Recognizing a helical surface that mixes hydrocarbon with charge poses a double problem: a binder has to cover the nonpolar side chains closely without stranding the polar ones away from water. The target here, a DUF3572 domain-containing protein from an unclassified Loktanella, presented such a surface, and the binder was a nanobody.

Target sequence: MTPEYAEIIALQALAHVVADQDLSAAFMGPNGLSAGDMRAGATDPAFLAALLEFLCQRDDWVMAFCDAHGHAYEVPMQARYSLPGNEEVSWT

Starting nanobody: QVQLQESGGGLVQAGGSLRLSCVASGRIDSMTLLVWFRQAPGKERKFVAAIWRDNTAYAESVKGRFTISRDNAKNTVHLQMNSLKPEDTAVYYCHSINFPPFLFYWGKGTQVTVSS

Backbone model:
Amino acid sequence: MTPEYAEIIALQALAHVVADQDLSAAFMGPNGLSAGDMRAGATDPAFLAALLEFLCQRDDWVMAFCDAHGHAYEVPMQARYSLPGNEEVSWT
Amino acid sequence: QVQLQESGGGLVQAGGSLRLSCVASGRIDSMTLLVWFRQAPGKERKFVAAIWRDNTAYAESVKGRFTISRDNAKNTVHLQMNSLKPEDTAVYYCHSINFPPFLFYWGKGTQVTVSS
Repeated sequence: MTPEYAEIIALQALAHVVADQDLSAAFMGPNGLSAGDMRAGATDPAFLAALLEFLCQRDDWVMAFCDAHGHAYEVPMQARYSLPGNEEVSWT
Repeated sequence: QVQLQESGGGLVQAGGSLRLSCVASGRIDSMTLLVWFRQAPGKERKFVAAIWRDNTAYAESVKGRFTISRDNAKNTVHLQMNSLKPEDTAVYYCHSINFPPFLFYWGKGTQVTVSS
């Protein structure tokens, strides 16, 4: 998928995680994140990639997100690896 | 509470055009993600197009035929659908997310039917 589409999936995931009390606690607590960090993360591709990686840790979290936002279950993982900054390309 | 209302659906012949509109009861600005989804009978809901800040994205099946745009002054997002095909037949849903307060909303949908 394109990086632009991947960003949209990640933004939906961010809103989904923030709206769910259990998911937000599970993501924010161990990572030492504030509400301000979550707001700032909406414009940070590395943060969005980390959020998608978190969501993809459990199949039930992925399925709930995909069902709520109308995506096939493979979409969040595809988005995670399509975001800018996940590609390591050496240039000379 | 934001409400989303789609309009502009209908019956059109293959090769024709339609322009969908979605009006939000609340404010739309540059920190609002706006998405069109569609759901064909007996199928899962699928992504069509989105607009976020200065960026747009499209499903491969609609690239070059569909254009998403927004008018923040009118709290409206549009989907211009050209070169319509029978496989574009679906209920089209508008979806929005504001950042902040991280709330998301869905419209009720508008039917698009493309006859061969």

All structures were modelled, and every effect described came from a computed assessment of the interface, untested by experiment. Residues are numbered sequentially along each chain, not by an antibody scheme. Each variant was compared with the parent sequence, meaning the best design up to that point.

The first variant combined W52F, N55K and A57G in CDR2 with P100L in CDR3. In the starting nanobody, W52 lay against target E7 and L11 and A57 against target Y5, while N55 and P100 only grazed target E7 and R39, respectively. Predicted binding was much stronger, and this became the parent sequence. F52 kept the contact with L11, K55 lay along E4 and E7 and formed a salt bridge with the latter, G57 only brushed the target, and L100 rested on R39. Binder L33 also gained target L11 and Q12, and binder F47 gained Q12. Giving E7 a cationic partner plausibly helped, although no swap was isolated.

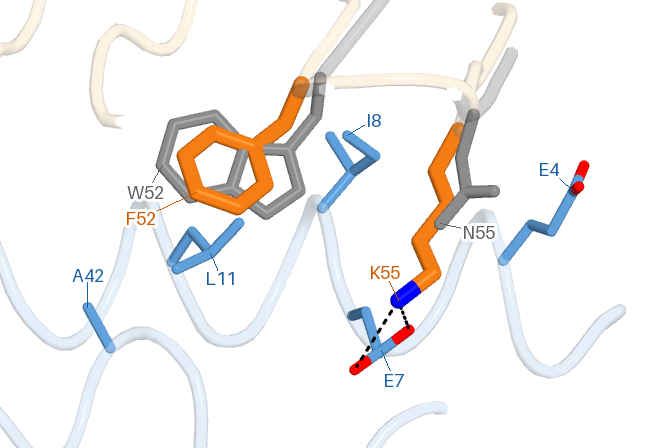
W52F and N55K beside target E4, E7 and L11, with old side chains in gray, new ones in orange and target residues in blue. Dashes in these pictures mark polar contacts in a single prediction; only those that persist from model to model count as bonds in the text.

V35L, F52Y, T56K and F102Y were tried together. Binder V35 and T56 had made only glancing contacts, whereas F52 met target L11 and F102 sat among target L14, V18, M38 and R39. The set was predicted to be strongly deleterious. No reliable binding arrangement emerged, so the cost of adding hydroxyls near nonpolar surface remained a conjecture.

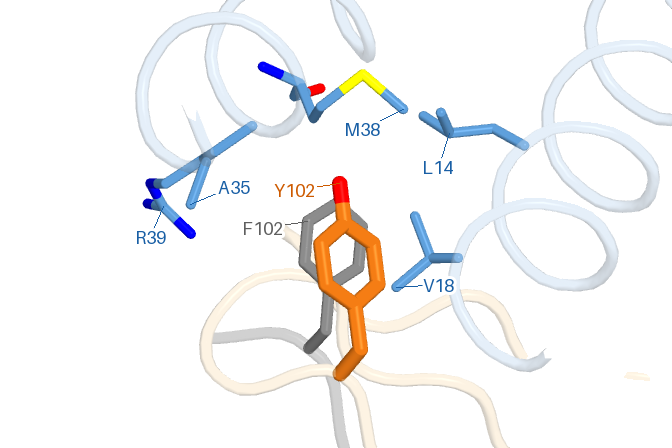
F102Y with target L14, V18, M38 and R39.

Another variant carried K55R, I97L, F102L and F104Y. Besides the salt-bridging K55 and the well-surrounded F102, it altered binder I97, which touched target A15, and F104, which touched target A15 and V18. These swaps were expected to reduce affinity greatly. R55 preserved the salt bridge, L97 still met A15, and Y104 hydrogen-bonded to that residue's backbone, but L102 retained only V18. The smaller side chain may have left the nonpolar patch poorly covered.

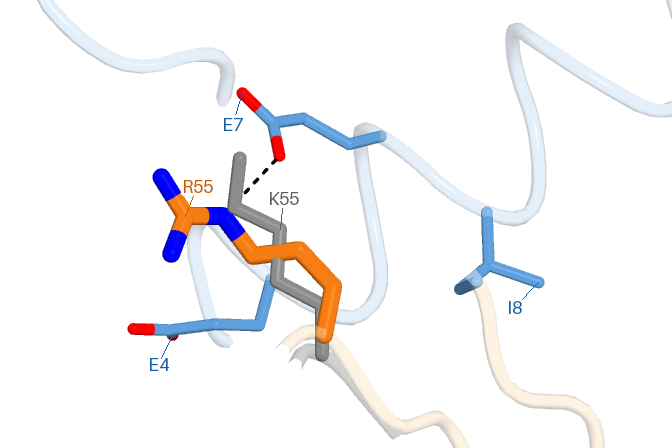
K55R with target E4, E7 and I8.

M31A, K55S, Y58W and L100R replaced residues that had, in turn, rested on target T43, paired with E7, grazed Y5 and leaned on R39. Predicted binding was far weaker, and the nanobody could not be placed with confidence. Losing the salt bridge and bringing an arginine near target R39 were both plausible electrostatic penalties.

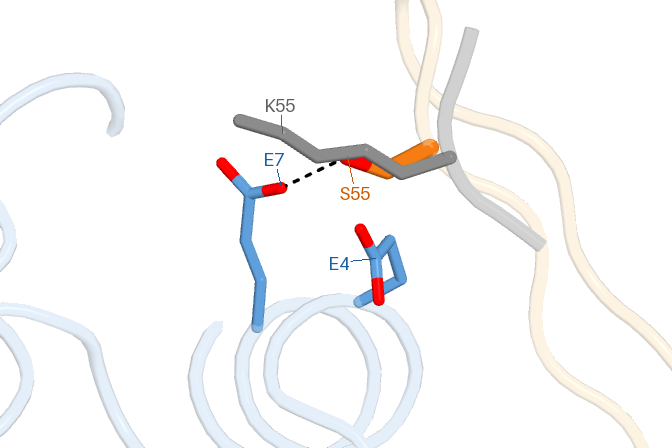
K55S with target E4 and E7.

In F52M, G57W, A59I and F102I, the binder exchanged its rings on target L11 and the patch around V18 for aliphatic chains, while two small residues near target Y5 grew. The combination was predicted to be highly deleterious. The nanobody shifted: W57 met target E4 and I8 and hydrogen-bonded to E7, but M52 left L11, I102 lacked the contacts with L14 and R39, and I59 found no steady partner. Bulk at position 57 may have levered the binder out of place.

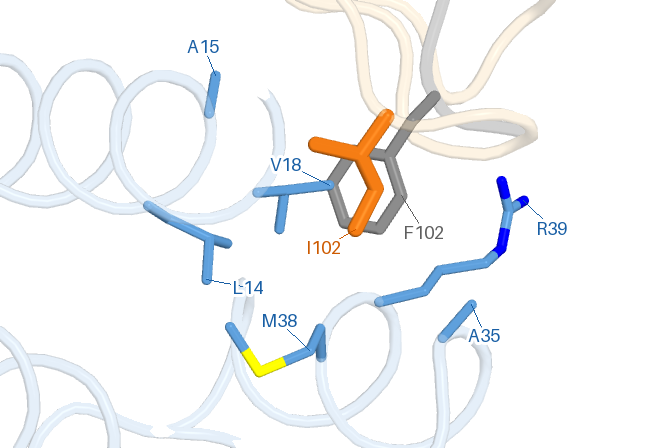
F102I with target L14, A15, V18, M38 and R39.

The single swap F104E put a carboxylate where a binder ring had lain on target A15 and V18. It was expected to enhance affinity and was carried into the parent sequence. E104 made no lasting contact with the target, and binder L33 lost its contact with target Q12. The contacts did not explain the gain, but they showed that an aromatic residue at an interface can be dispensable.

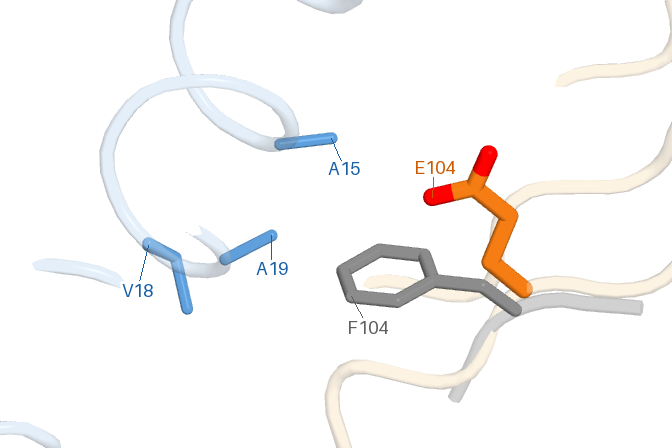
F104E with target A15, V18 and A19.

L33D, R53G, L100A and F102L came next. Binder L33 had covered target I8 and L11, R53 had skimmed target T43, and L100 and F102 had both met target R39, the latter also reaching its nonpolar neighbours. Predicted binding fell sharply, with no dependable model of the complex. An aspartate facing hydrocarbon would be costly to strip of water, and trimming CDR3 may have compounded the loss.

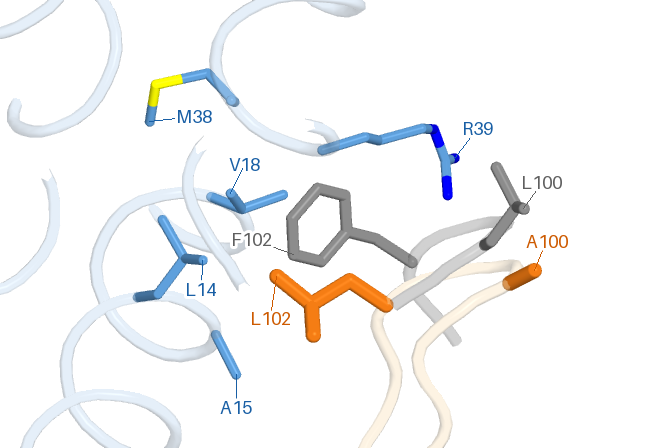
F102L and L100A with target L14, V18, M38 and R39.

I28L exchanged isomers at a CDR1 position with no persistent target contact. The swap was predicted to be neutral and was not kept. L28 likewise stayed clear of the target, and the loss of contact between binder L33 and target L11 carried no evident cost.

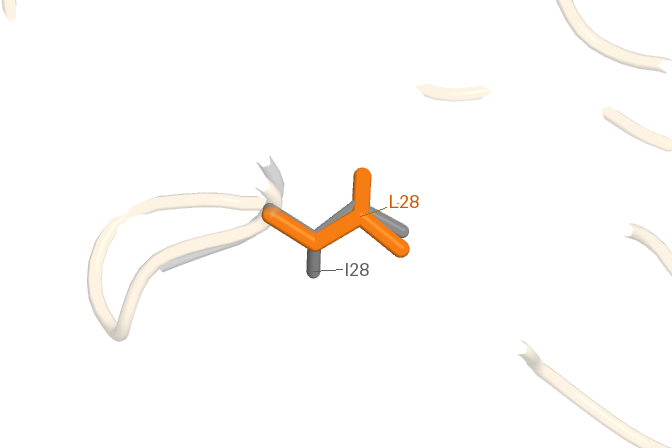
I28L, with no target residue near enough to be drawn.

S30D introduced a charge at another CDR1 position that lacked a steady partner. Predicted binding was essentially unchanged, and the parent sequence stood. D30 did not engage the target either, and presumably remained solvated.

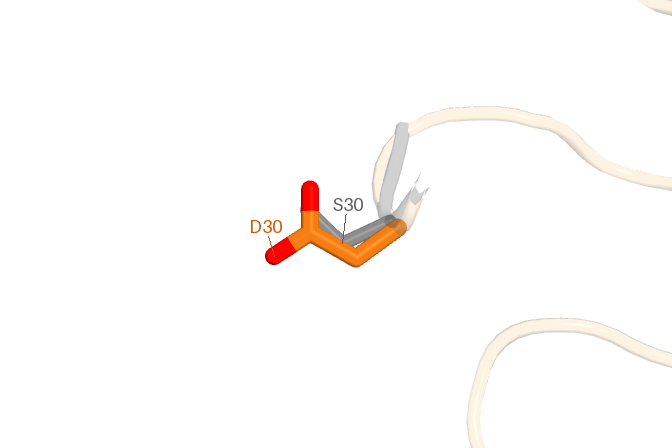
S30D, with no target residue within drawing range.

L33R, V35P, Y58V and F102Y altered the binder's cover for target I8 and L11, its light contacts with target Q12 and Y5, and its ring beside target V18. A large reduction in affinity was expected. The nanobody adopted a different pose, in which R33 formed a salt bridge with target E53, P35 met target Y81, and V58 and Y102 made backbone hydrogen bonds with target S90 and N31. These new bonds probably reflected a binder that no longer fitted its original site.

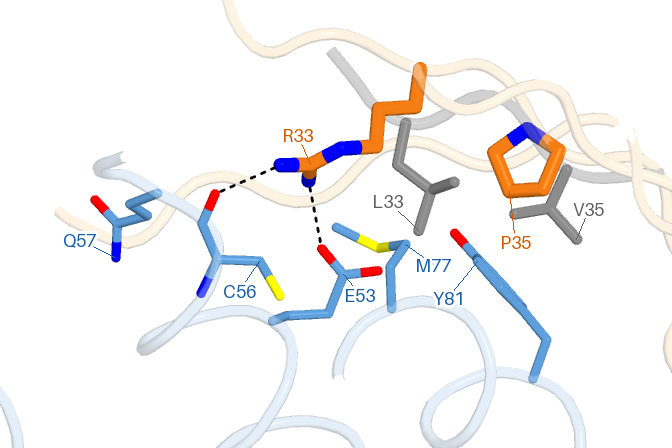
L33R and V35P with target E53, M77 and Y81, the old binder superimposed on the new pose.

G57H, Y58N, L100Y and F102L changed two binder residues that skirted target Y5 and two that bore on target R39. Together they were predicted to be markedly deleterious. H57 settled on Y5, but N58 had no steady contact, Y100 touched only lightly, and L102 reached V18 and R39 without L14 or M38. Target E7 also traded its salt bridge from binder K55 to R53. Thinner nonpolar packing by CDR3 was again a likely contributor.

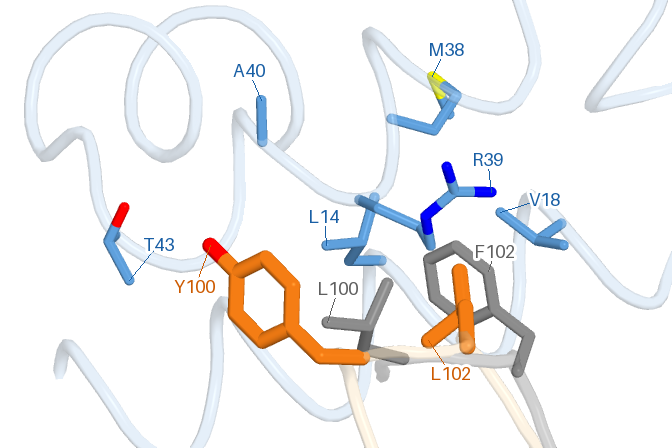
F102L and L100Y with target L14, V18, M38, R39 and T43.

A50P, K55R, G57I and I97M formed a further variant. Binder A50 had sat against target I8, G57 near Y5 and I8, K55 with E4 and E7, and I97 on A15. Predicted binding was much weaker, and no trustworthy pose was found. Arginine had kept the salt bridge in an earlier model, so suspicion fell more on proline distorting the backbone or isoleucine crowding position 57.

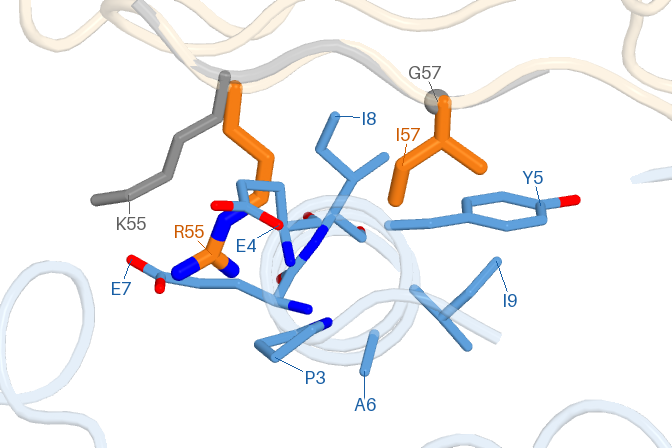
K55R and G57I with target E4, Y5, E7 and I8, the variant superimposed on the earlier design's pose.

The pair L33V and F102Y shortened the binder residue on target I8 and L11 and added a hydroxyl to the ring among target L14, V18, M38 and R39. It was expected to reduce affinity substantially. V33 held L11 but lost I8, while Y102 kept all the ring's neighbours and hydrogen-bonded to the backbone of M38. Either uncovering I8 was costly or the new bond failed to repay burial of the hydroxyl, and both may have applied.

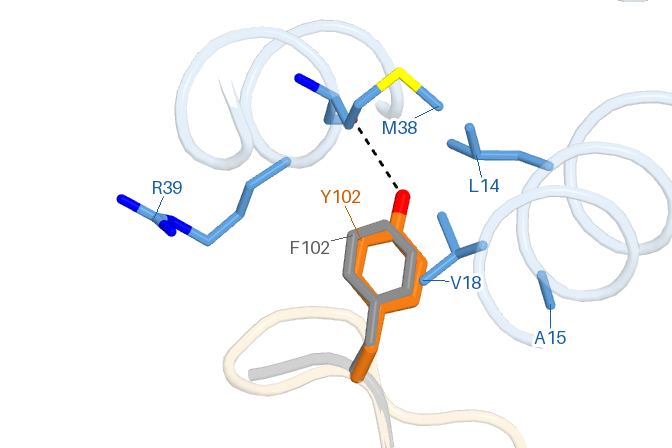
F102Y with target L14, A15, V18, M38 and R39.

V35H, F52V, R53S and Y58W replaced the binder's ring on target L11 along with residues loosely touching target Q12, T43 and Y5. The prediction was strongly deleterious. H35 hydrogen-bonded to Q12 and V52 still met L11, while S53 lost touch and W58 remained marginal. Framework F47, however, lost both its contact with Q12 and a backbone hydrogen bond to target G70, suggesting that the swaps had disturbed a neighbouring part of the interface.

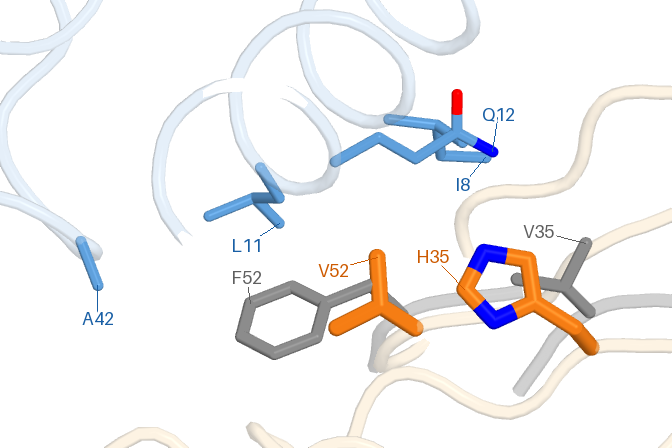
F52V and V35H with target I8, L11, Q12 and A42.

A50L alone enlarged the binder's methyl group against target I8. Predicted binding became far weaker. The nanobody shifted, leaving L50 scarcely in contact with I8. Although binder R53 gained target T43, binder M31, L33 and F47 lost their holds on T43, I8 and G70, respectively. The space apparently suited alanine so closely that extra hydrocarbon pushed the surfaces out of register.

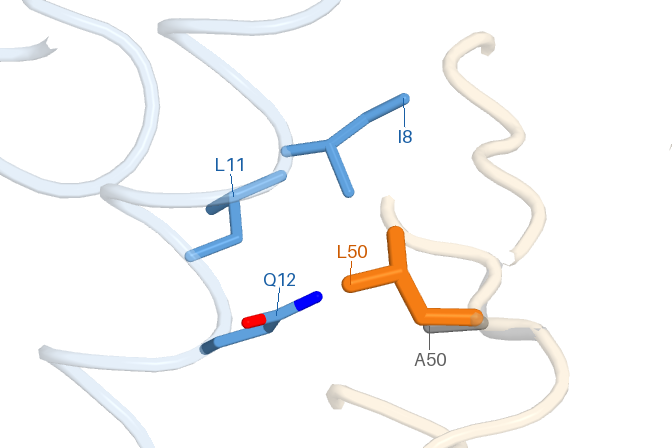
A50L with target I8, L11 and Q12, the old binder superimposed on the new pose.

F52R and G57S placed a charge where the binder had covered target L11 and a small polar group near target Y5 and I8. Affinity was expected to drop steeply. In a shifted pose, R52 left L11 and only brushed target A42 and T43, S57 met target E4, and framework F37 moved from target H69 to I8. A poor match between arginine and the leucine surface was a reasonable explanation, though serine may have contributed.

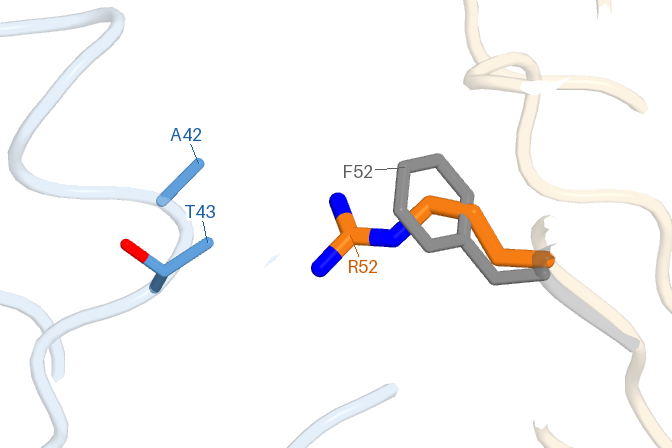
F52R with target A42 and T43, the old binder superimposed on the new pose.

I28L and P101T changed two binder residues without stable target contacts. The pair was predicted to be beneficial, and both swaps were retained. Neither new residue engaged the target, but binder F102 gained target A15 while L33 lost target L11. Because I28L alone had been neutral, P101T was the likelier cause, perhaps by freeing CDR3 to seat the adjacent ring better.

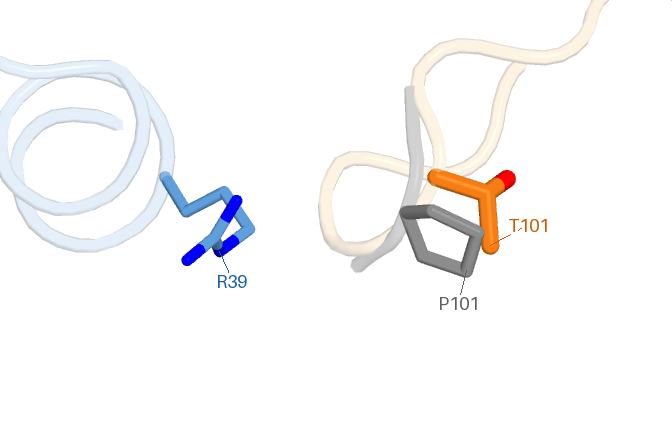
P101T with target R39.

This variant was the best overall, with a confidently modelled interface and predicted binding far stronger than at the start. It carried I28L, W52F, N55K, A57G, P100L, P101T and F104E.

Final nanobody: QVQLQESGGGLVQAGGSLRLSCVASGRLDSMTLLVWFRQAPGKERKFVAAIFRDKTGYAESVKGRFTISRDNAKNTVHLQMNSLKPEDTAVYYCHSINFLTFLEYWGKGTQVTVSS

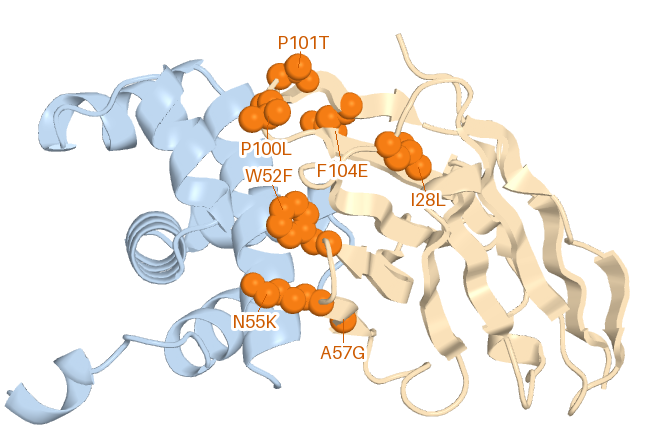
The final complex, with the target in pale blue, the binder in pale orange and side chains that differ from the start as orange spheres.

The predictions favored a closely fitted nonpolar centre. In CDR3, binder F99 covered target L11, L14, A15 and A42, I97 met A15, and F102 spanned L14, A15, V18, M38 and R39. F99 was never varied, and every variant that replaced F102 fared much worse, though always alongside other swaps. Target I8 and L11 were best served by leucine at binder position 33, alanine at 50 and phenylalanine at 52, with glycine nearby at 57. Around this centre, the favored design paired binder K55 with target E7 and rested M31 on target T43. The framework also took part, with F37 on target H69 and F47 against target Y5, Q12 and H71 and hydrogen-bonded through its backbone to G70.

The clearest thing to avoid was added bulk at binder position 50. Combined swaps also argued against charge at 33 or 52, larger residues at 57, and a smaller or hydroxylated side chain at 102. Position 104 did better as glutamate than as phenylalanine, and 101 appeared to prefer threonine to proline. New hydrogen bonds and salt bridges did not rescue predicted affinity when the existing packing was disturbed.